# How a Nanobody Meets the Helix and Edge Strand of a TonB-like Protein

## The target's surface

The surface discussed here is mostly nonpolar. One face of a helix offers leucines, alanines and a threonine. Beside it runs a strand carrying valines, a phenylalanine, a proline and a histidine, and loops add a tryptophan, another phenylalanine and the end of the chain. Charge is sparse, with one arginine on the helix and another at the end of the chain.

The target is a TonB-like protein from Rhodospirillaceae. TonB proteins are best known for passing energy from the inner membrane to transporters in the outer membrane of bacteria.

Target sequence: MDTNQQGTVLVRALVGTDGRPRDVRIWETSGFRLLDTAAEAAVRGWTFEPAYWNGRHTEAWVQVPVHFVLR

On the target, the helix residues are Arg33, Leu34, Leu35, Thr37, Ala38, Ala41 and Ala42, and the strand runs from Pro65 to Val69. The nearby loops supply Met1, Thr3, Gln5, Phe32, Trp46, Leu70 and Arg71.

The binder is a nanobody, a single antibody domain that reaches its target mainly through three loops, CDR1, CDR2 and CDR3. Both chains are numbered straight through from the first residue, not by an antibody scheme.

Starting binder: QVQLQESGGGLVQAGDSLRLSCAASGRTSSTDVMGWFRQAPGKEREFVAGILPAVGATHYADFVKGRFTISRDNVKNTVYLQMNSLKPEDTAVYYCAAMTPLFGDSGAEEAGYWGQGTQVTVSS

Here is the predicted structure of the unmutated complex.
Amino acid sequence: MDTNQQGTVLVRALVGTDGRPRDVRIWETSGFRLLDTAAEAAVRGWTFEPAYWNGRHTEAWVQVPVHFVLR
Amino acid sequence: QVQLQESGGGLVQAGDSLRLSCAASGRTSSTDVMGWFRQAPGKEREFVAGILPAVGATHYADFVKGRFTISRDNVKNTVYLQMNSLKPEDTAVYYCAAMTPLFGDSGAEEAGYWGQGTQVTVSS
């Protein structure tokens, strides 16, 4: 990394009916393993609003862009 | 919102060791990526080592493998760089840095955070 490091990780998470991610995958890498690992860890700690369909919560994949900036 | 304070730099001889500390204060997050960069006079600042404190994952620049170790104390919000077998080419100002993950397409001006730097000078 150099001093103007920027990295974007595209993370997809399967959000369960309780709002917790049941599966988290790196969809597009930032090119740096450490940033990818950080993005995955951040998303795994999130509580999402569950999807809602026909009066019930349902599981759904969401896509989360995660940016890292150091100027 | 985050302040980083480095310490532990100094003048040493080739082959010596030094331990740098970076204390973080203010609003920090366990998902921040923290690390060390260095800048020698007339050169670009370069990555040395990084750590994801939440899980202990680490990454090192190729030139420091085997000589430097990054670690952290989660209770003190402090990151350390143990530098062994120092060489004159390690002479530089060492900067602590923190990068906070940003979610979504916020055109956020939040860059990471830099400390003020600590000088390491290695004599031959």

All structures and all changes in binding described here were computed with a structure prediction model; none were measured in the lab. The model could not place the starting binder reliably on the target, so its contacts were unknown.

## The middle of CDR2 and the end of CDR3

The first mutant carried one swap in CDR2, leucine 52 to glutamate. Think of it as a predicted downgrade to binding, so the starting design remained the parent. Neither version had a dependable placement, so no contact could explain the result. One plausible inference is that a negative charge suited this largely nonpolar surface less well than leucine's greasy side chain.

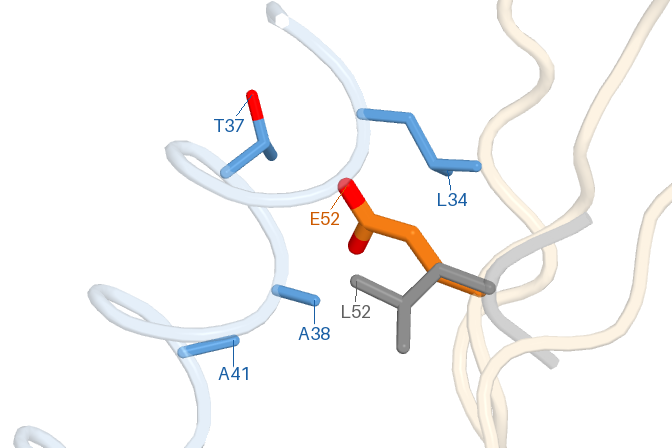
Close-up of leucine 52 to glutamate, with the old side chain in gray, the new one in orange and the target's Leu34, Thr37, Ala38 and Ala41 in blue. In every panel, a dashed line is a polar contact in that particular model; only those that persist from model to model count as bonds in the text.

The next mutant moved to the end of CDR3, with glycine 112 to valine. Against the target, the valine form was predicted to perform worse than the parent, which was kept. Again there was no reliable placement before or after. Glycine has no side chain, so the added bulk itself may have been the problem.

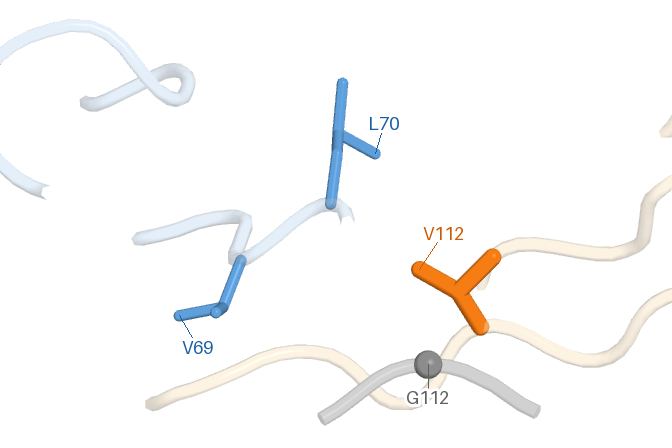
Close-up of glycine 112 to valine, with the target's Val69 and Leu70.

A double mutant then paired glycine 50 to serine, in CDR2, with glycine 112 to threonine, in CDR3. With both swaps, the association of binder and target was predicted to deteriorate, and the parent stayed unchanged. The model gave no trustworthy contacts for either position. Both swaps put a side chain where there had been none, which may have mattered, but the pair cannot be split into separate effects.

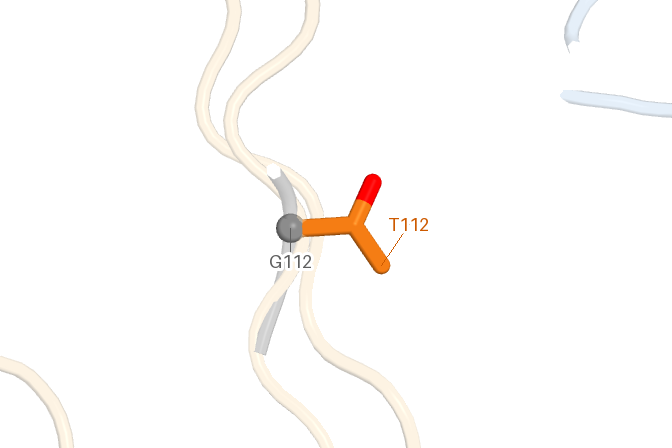
Close-up of glycine 112 to threonine, the old binder laid onto the new pose, with no target residue close enough to be drawn.

## CDR1 and the two ends of CDR3

Another double mutant joined valine 33 to tryptophan, in CDR1, with leucine 102 to valine, in CDR3. Think of the pair as a predicted downgrade to binding; neither swap was kept. The first greatly enlarged a nonpolar side chain and the second trimmed one. Without a confident placement, the contacts did not show which change mattered.

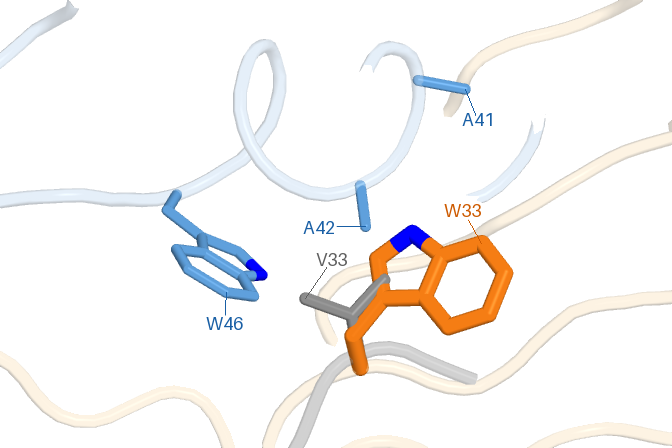
Close-up of valine 33 to tryptophan, the old binder laid onto the new pose, with the target's Ala41, Ala42 and Trp46.

Glycine 112 was then changed to glutamine. Against the target, the glutamine form was predicted to perform worse than the parent, which still had glycine there. The interface remained unresolved. Glutamine is polar where valine is not, yet both ranked lower, which points towards size rather than polarity as the likelier difficulty.

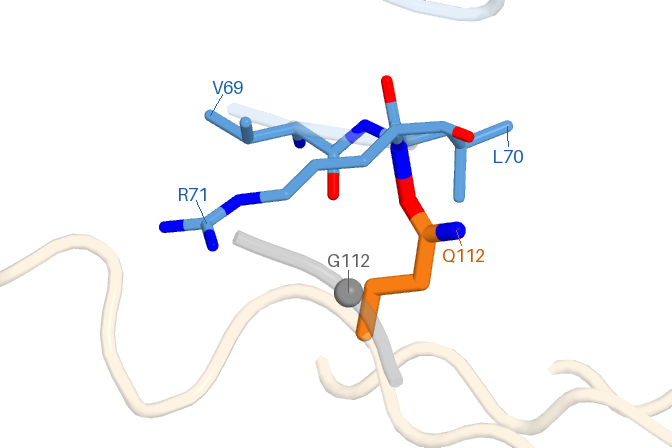
Close-up of glycine 112 to glutamine, with the target's Val69, Leu70 and Arg71.

Next door, the swap was tyrosine 113 to tryptophan, one aromatic residue for a larger one. With it, the association with the target was predicted to improve, and Trp113 was carried into the new parent. Tyr113 had no dependable contacts, whereas Trp113 lightly touched the target's Leu70. A larger nonpolar ring system may suit that leucine, though so slight a contact explains little by itself.

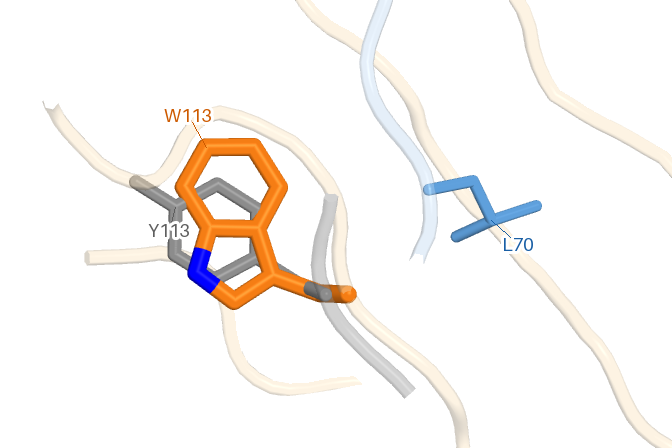
Close-up of tyrosine 113 to tryptophan, with the target's Leu70.

## CDR2 on the helix, CDR3 near Trp46

In CDR2, alanine 57 was swapped to isoleucine. Think of this as a large predicted upgrade to binding; Ile57 joined Trp113 in the parent. Ala57 had only grazed the target's Leu34 and Thr37, while Ile57 sat firmly against both. The likely reason is that the larger nonpolar side chain covered more of the helix.

Contacts also shifted elsewhere. The binder's Thr31 met Ala41, His59 met Phe32 and Pro101 met Ala42, while Phe103 let go of Ala42 and Val66.

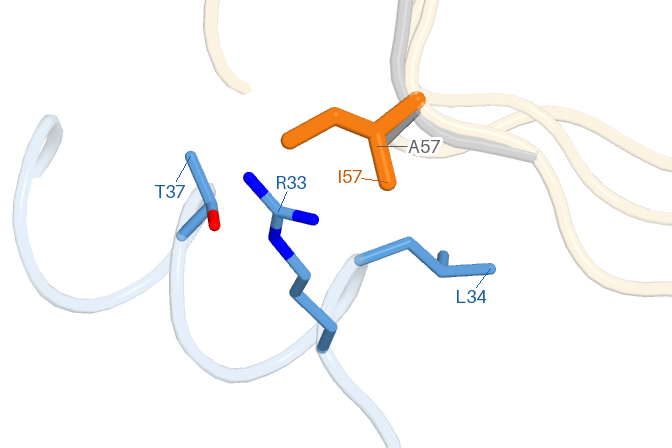
Close-up of alanine 57 to isoleucine, the old binder laid onto the new pose, with the target's Arg33, Leu34 and Thr37.

The next swap was phenylalanine 103 to proline, in CDR3. Against the target, the proline form was predicted to perform about on a par with the parent, and it was not carried forward. Phe103 had rested against Trp46, Val64 and Pro65; Pro103 kept only Trp46, and neighbouring Leu102 lost its packing against His67. The contacts do not explain why so much could go at so little predicted cost.

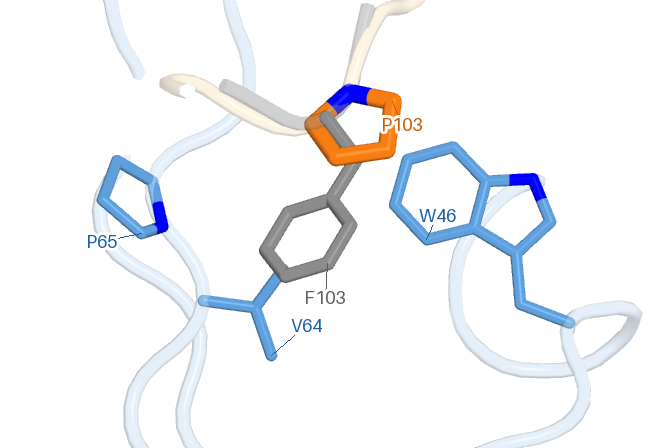
Close-up of phenylalanine 103 to proline, with the target's Trp46, Val64 and Pro65.

## CDR1 on the alanines, CDR3 along the strand

A double mutant combined threonine 31 to arginine, in CDR1, with leucine 102 to isoleucine, in CDR3. With these swaps, the association was predicted to deteriorate, so the parent kept Thr31 and Leu102. Thr31 had covered the target's Ala41 and Ala42, but Arg31 held only Ala42. Residue 102 kept both its packing on His67 and its backbone-to-backbone hydrogen bond there. The long arginine may have fitted the small alanines poorly, though the pair was not separated.

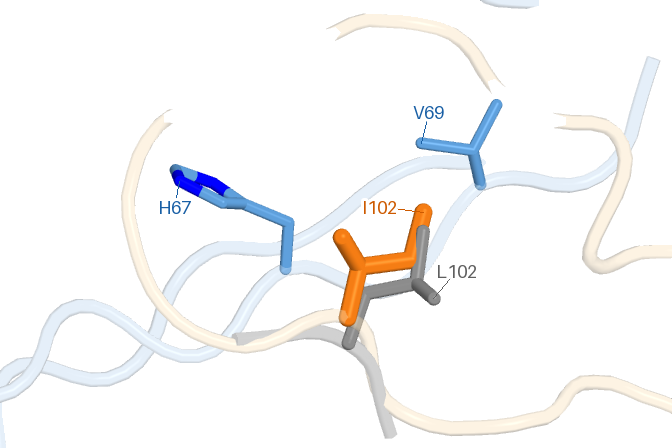
Close-up of leucine 102 to isoleucine, with the target's His67 and Val69.

The following mutant paired glycine 50 to valine, in CDR2, with alanine 97 to glutamine, at the start of CDR3. Think of the pair as a large predicted downgrade to binding; the parent was unchanged. Gly50 had brushed the target's Leu34 and Ala97 had lain against Leu70, but the mutant lost its reliable placement altogether. Both swaps enlarged small residues close to the target, so crowding is a reasonable inference.

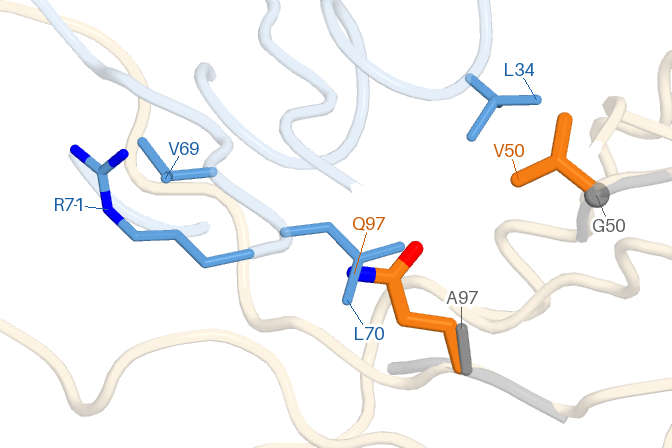
Close-up of alanine 97 to glutamine and glycine 50 to valine, the variant laid onto the earlier design's pose, with the target's Leu34, Val69, Leu70 and Arg71.

Then came aspartate 32 to leucine, in CDR1, with glycine 104 to arginine, in CDR3. Against the target, this double mutant was predicted to perform better than the parent, and both swaps were carried forward. Residue 32 made no lasting contact before or after. Gly104 gave up a backbone-to-backbone hydrogen bond with Pro65, and Arg104 only skimmed His67.

The gains lay elsewhere: Glu44 met the target's Met1, and Phe103 regained Ala42 and Val66. That extra nonpolar contact may have helped, but neither swap can claim the credit.

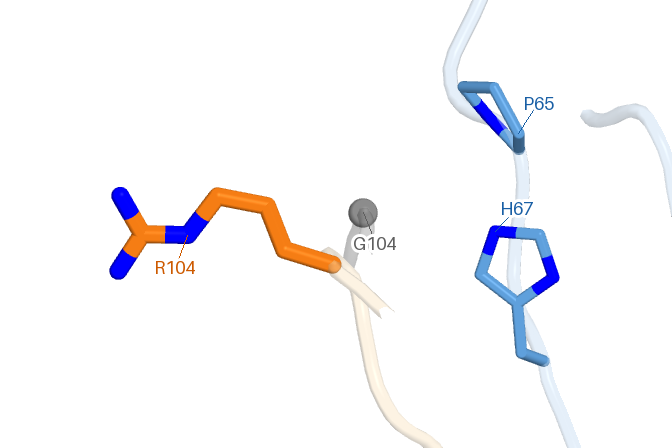
Close-up of glycine 104 to arginine, with the target's Pro65 and His67.

## Residues 101 to 104, with CDR1 and CDR2 alongside

Two swaps seen before now came together: leucine 102 to isoleucine and phenylalanine 103 to proline. With both, the association was predicted to improve, and the parent took on Ile102 and Pro103. Ile102 preserved the packing and backbone hydrogen bond at His67. Pro103 kept Trp46 but gave up Phe103's contacts with Ala42, Val43, Val64 and Val66.

Meanwhile Pro101 reached Ala38, Trp114 reached Arg71, and Glu44 left Met1. Perhaps the smaller proline let its neighbours settle differently. Proline 103 alone had been neutral in an earlier parent, so its effect may depend on its surroundings.

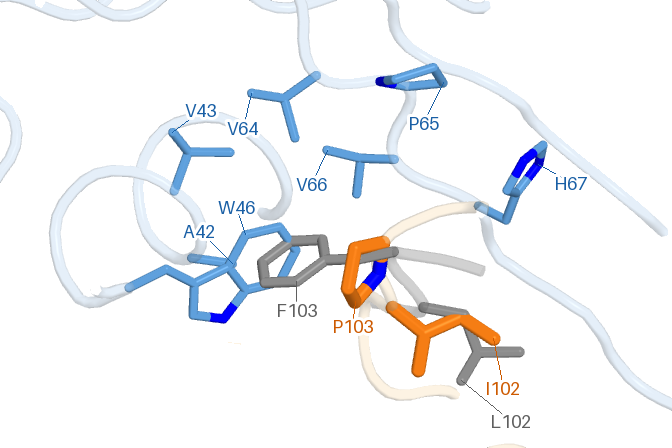
Close-up of phenylalanine 103 to proline and leucine 102 to isoleucine, with the target's Ala42, Val43, Trp46, Val64, Pro65, Val66 and His67.

Next, threonine 31 to methionine, in CDR1, was joined with proline 101 to asparagine, in CDR3. Think of the pair as a large predicted downgrade to binding; neither swap was retained. Thr31 had covered Ala41 and Ala42, and Pro101 had lain against Ala38, Ala42 and Phe68. With the mutant, no dependable placement survived. Polar asparagine was probably a poor match for that nonpolar patch, but methionine's share is unknown.

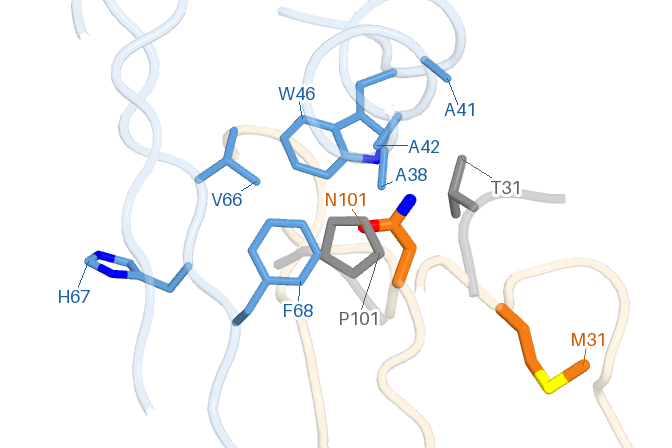
Close-up of proline 101 to asparagine and threonine 31 to methionine, the variant laid onto the earlier design's pose, with the target's Ala38, Ala41, Ala42, Trp46, Val66, His67 and Phe68.

Within CDR2, glycine 50 to glutamine was paired with histidine 59 to valine. Against the target, this form was predicted to perform far worse than the parent, which kept Gly50 and His59. Gly50 had just reached Leu34, and His59 had rested against Phe32; the mutant again had no reliable placement. Valine lacks histidine's aromatic ring, which may have suited Phe32, but the bulk added at 50 could equally have been to blame.

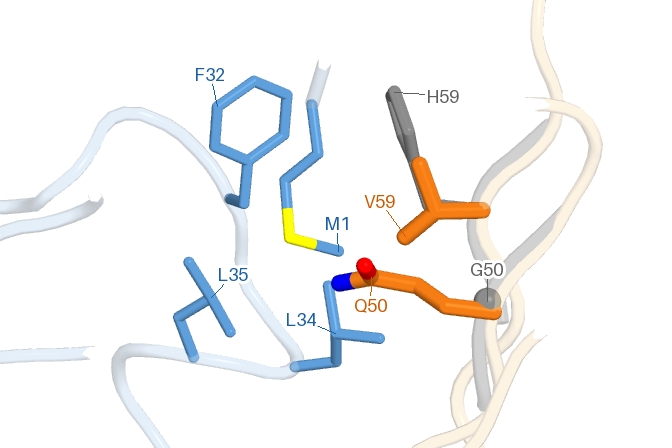
Close-up of histidine 59 to valine and glycine 50 to glutamine, the variant laid onto the earlier design's pose, with the target's Met1, Phe32, Leu34 and Leu35.

## CDR3 from Pro65 to the end of the strand

Arginine 104 to lysine was combined with glycine 112 to serine, both in CDR3. With these swaps, the association was predicted to deteriorate, and the parent was kept. Locally, little looked wrong. Lys104 stayed against Pro65 and His67 and added a backbone-to-backbone hydrogen bond with Pro65, while Ser112's side chain hydrogen-bonded to the backbone of Val69 and packed on Leu70. However, Met99 lost Val69 and Leu70, and losing that nonpolar contact may have outweighed the gains.

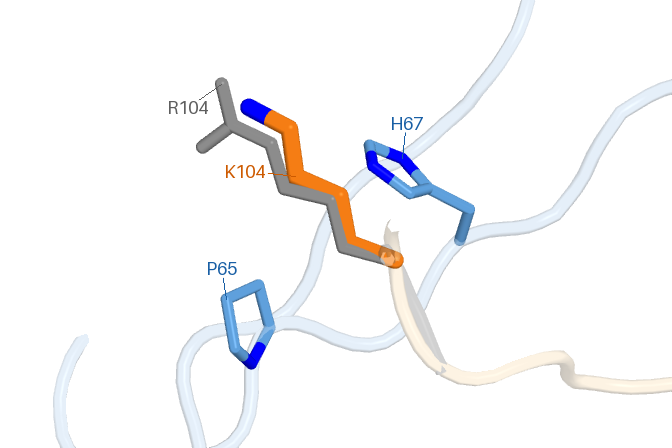
Close-up of arginine 104 to lysine, with the target's Pro65 and His67.

Glycine 112 was next changed to leucine, on its own. Think of it as a large predicted downgrade to binding; Gly112 stayed. Leu112 rested against Val69 and Arg71, where glycine had only grazed Val69 and Leu70. Yet Val33 lost Phe68, Phe37 lost Gln5 and Ala97 lost Leu70. A bulky residue here probably gained its own contacts at its neighbours' expense.

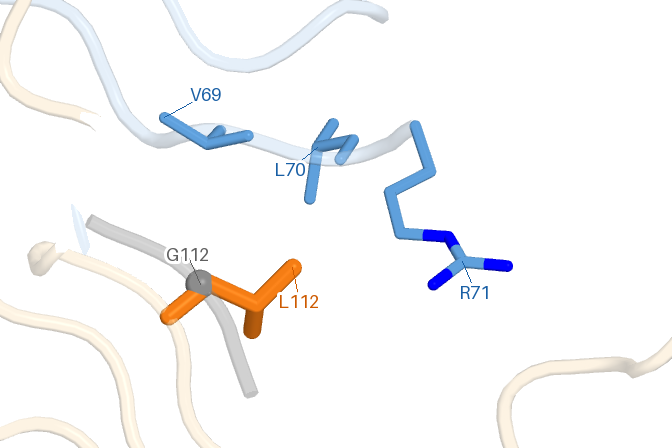
Close-up of glycine 112 to leucine, with the target's Val69, Leu70 and Arg71.

The best design overall was therefore the parent that had gained Ile102 and Pro103. It also carried Leu32, Ile57, Arg104 and Trp113, and it was predicted to bind far better than the starting design, with a confidently placed interface.

Best binder: QVQLQESGGGLVQAGDSLRLSCAASGRTSSTLVMGWFRQAPGKEREFVAGILPAVGITHYADFVKGRFTISRDNVKNTVYLQMNSLKPEDTAVYYCAAMTPIPRDSGAEEAGWWGQGTQVTVSS

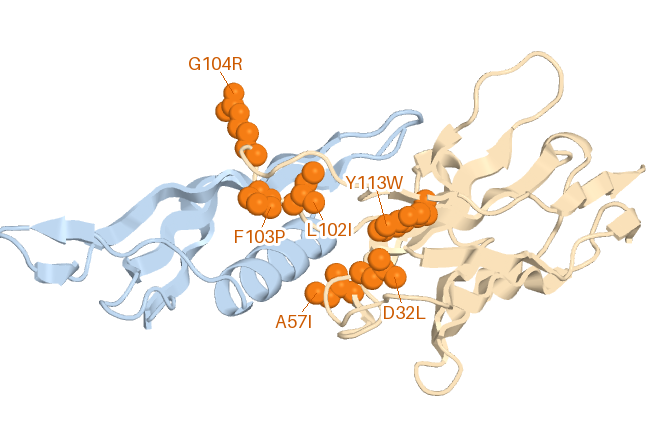
The whole final complex, with the target in pale blue, the binder in pale orange and the side chains that differ from the start as orange spheres.

## What this target wants from a binder

On the helix, the predictions favor compact, mostly nonpolar contacts. Ile57 is the clearest case: it was tested alone and covers Arg33, Leu34 and Thr37. Leu52 lies on Thr37 and Ala38, and glutamate in its place was predicted to be worse. Thr31 suits Ala41 and Ala42; arginine and methionine both ranked lower there, though each had a companion swap.

Along the strand, they favor Ile102 at His67, with its backbone hydrogen bond, and nonpolar Met99 and Pro101 around Phe68. Pro103 sits against Trp46, and Arg104 against Pro65 and His67. Ala97, Met99, Phe37 and Trp114 gather around Leu70. Trp113 helped when introduced, but it has no listed contact in the best design, and neither does Leu32, so their roles remain unclear.

The firmest warning concerns Gly112. Valine, glutamine and leucine each ranked lower alone, as did threonine and serine in pairs, so the predictions favor no side chain there. Gly50 shows a similar but less certain pattern, because serine, valine and glutamine were only tried with companions. The broader lesson is to judge a swap by what its neighbours keep as well as by the contacts it gains.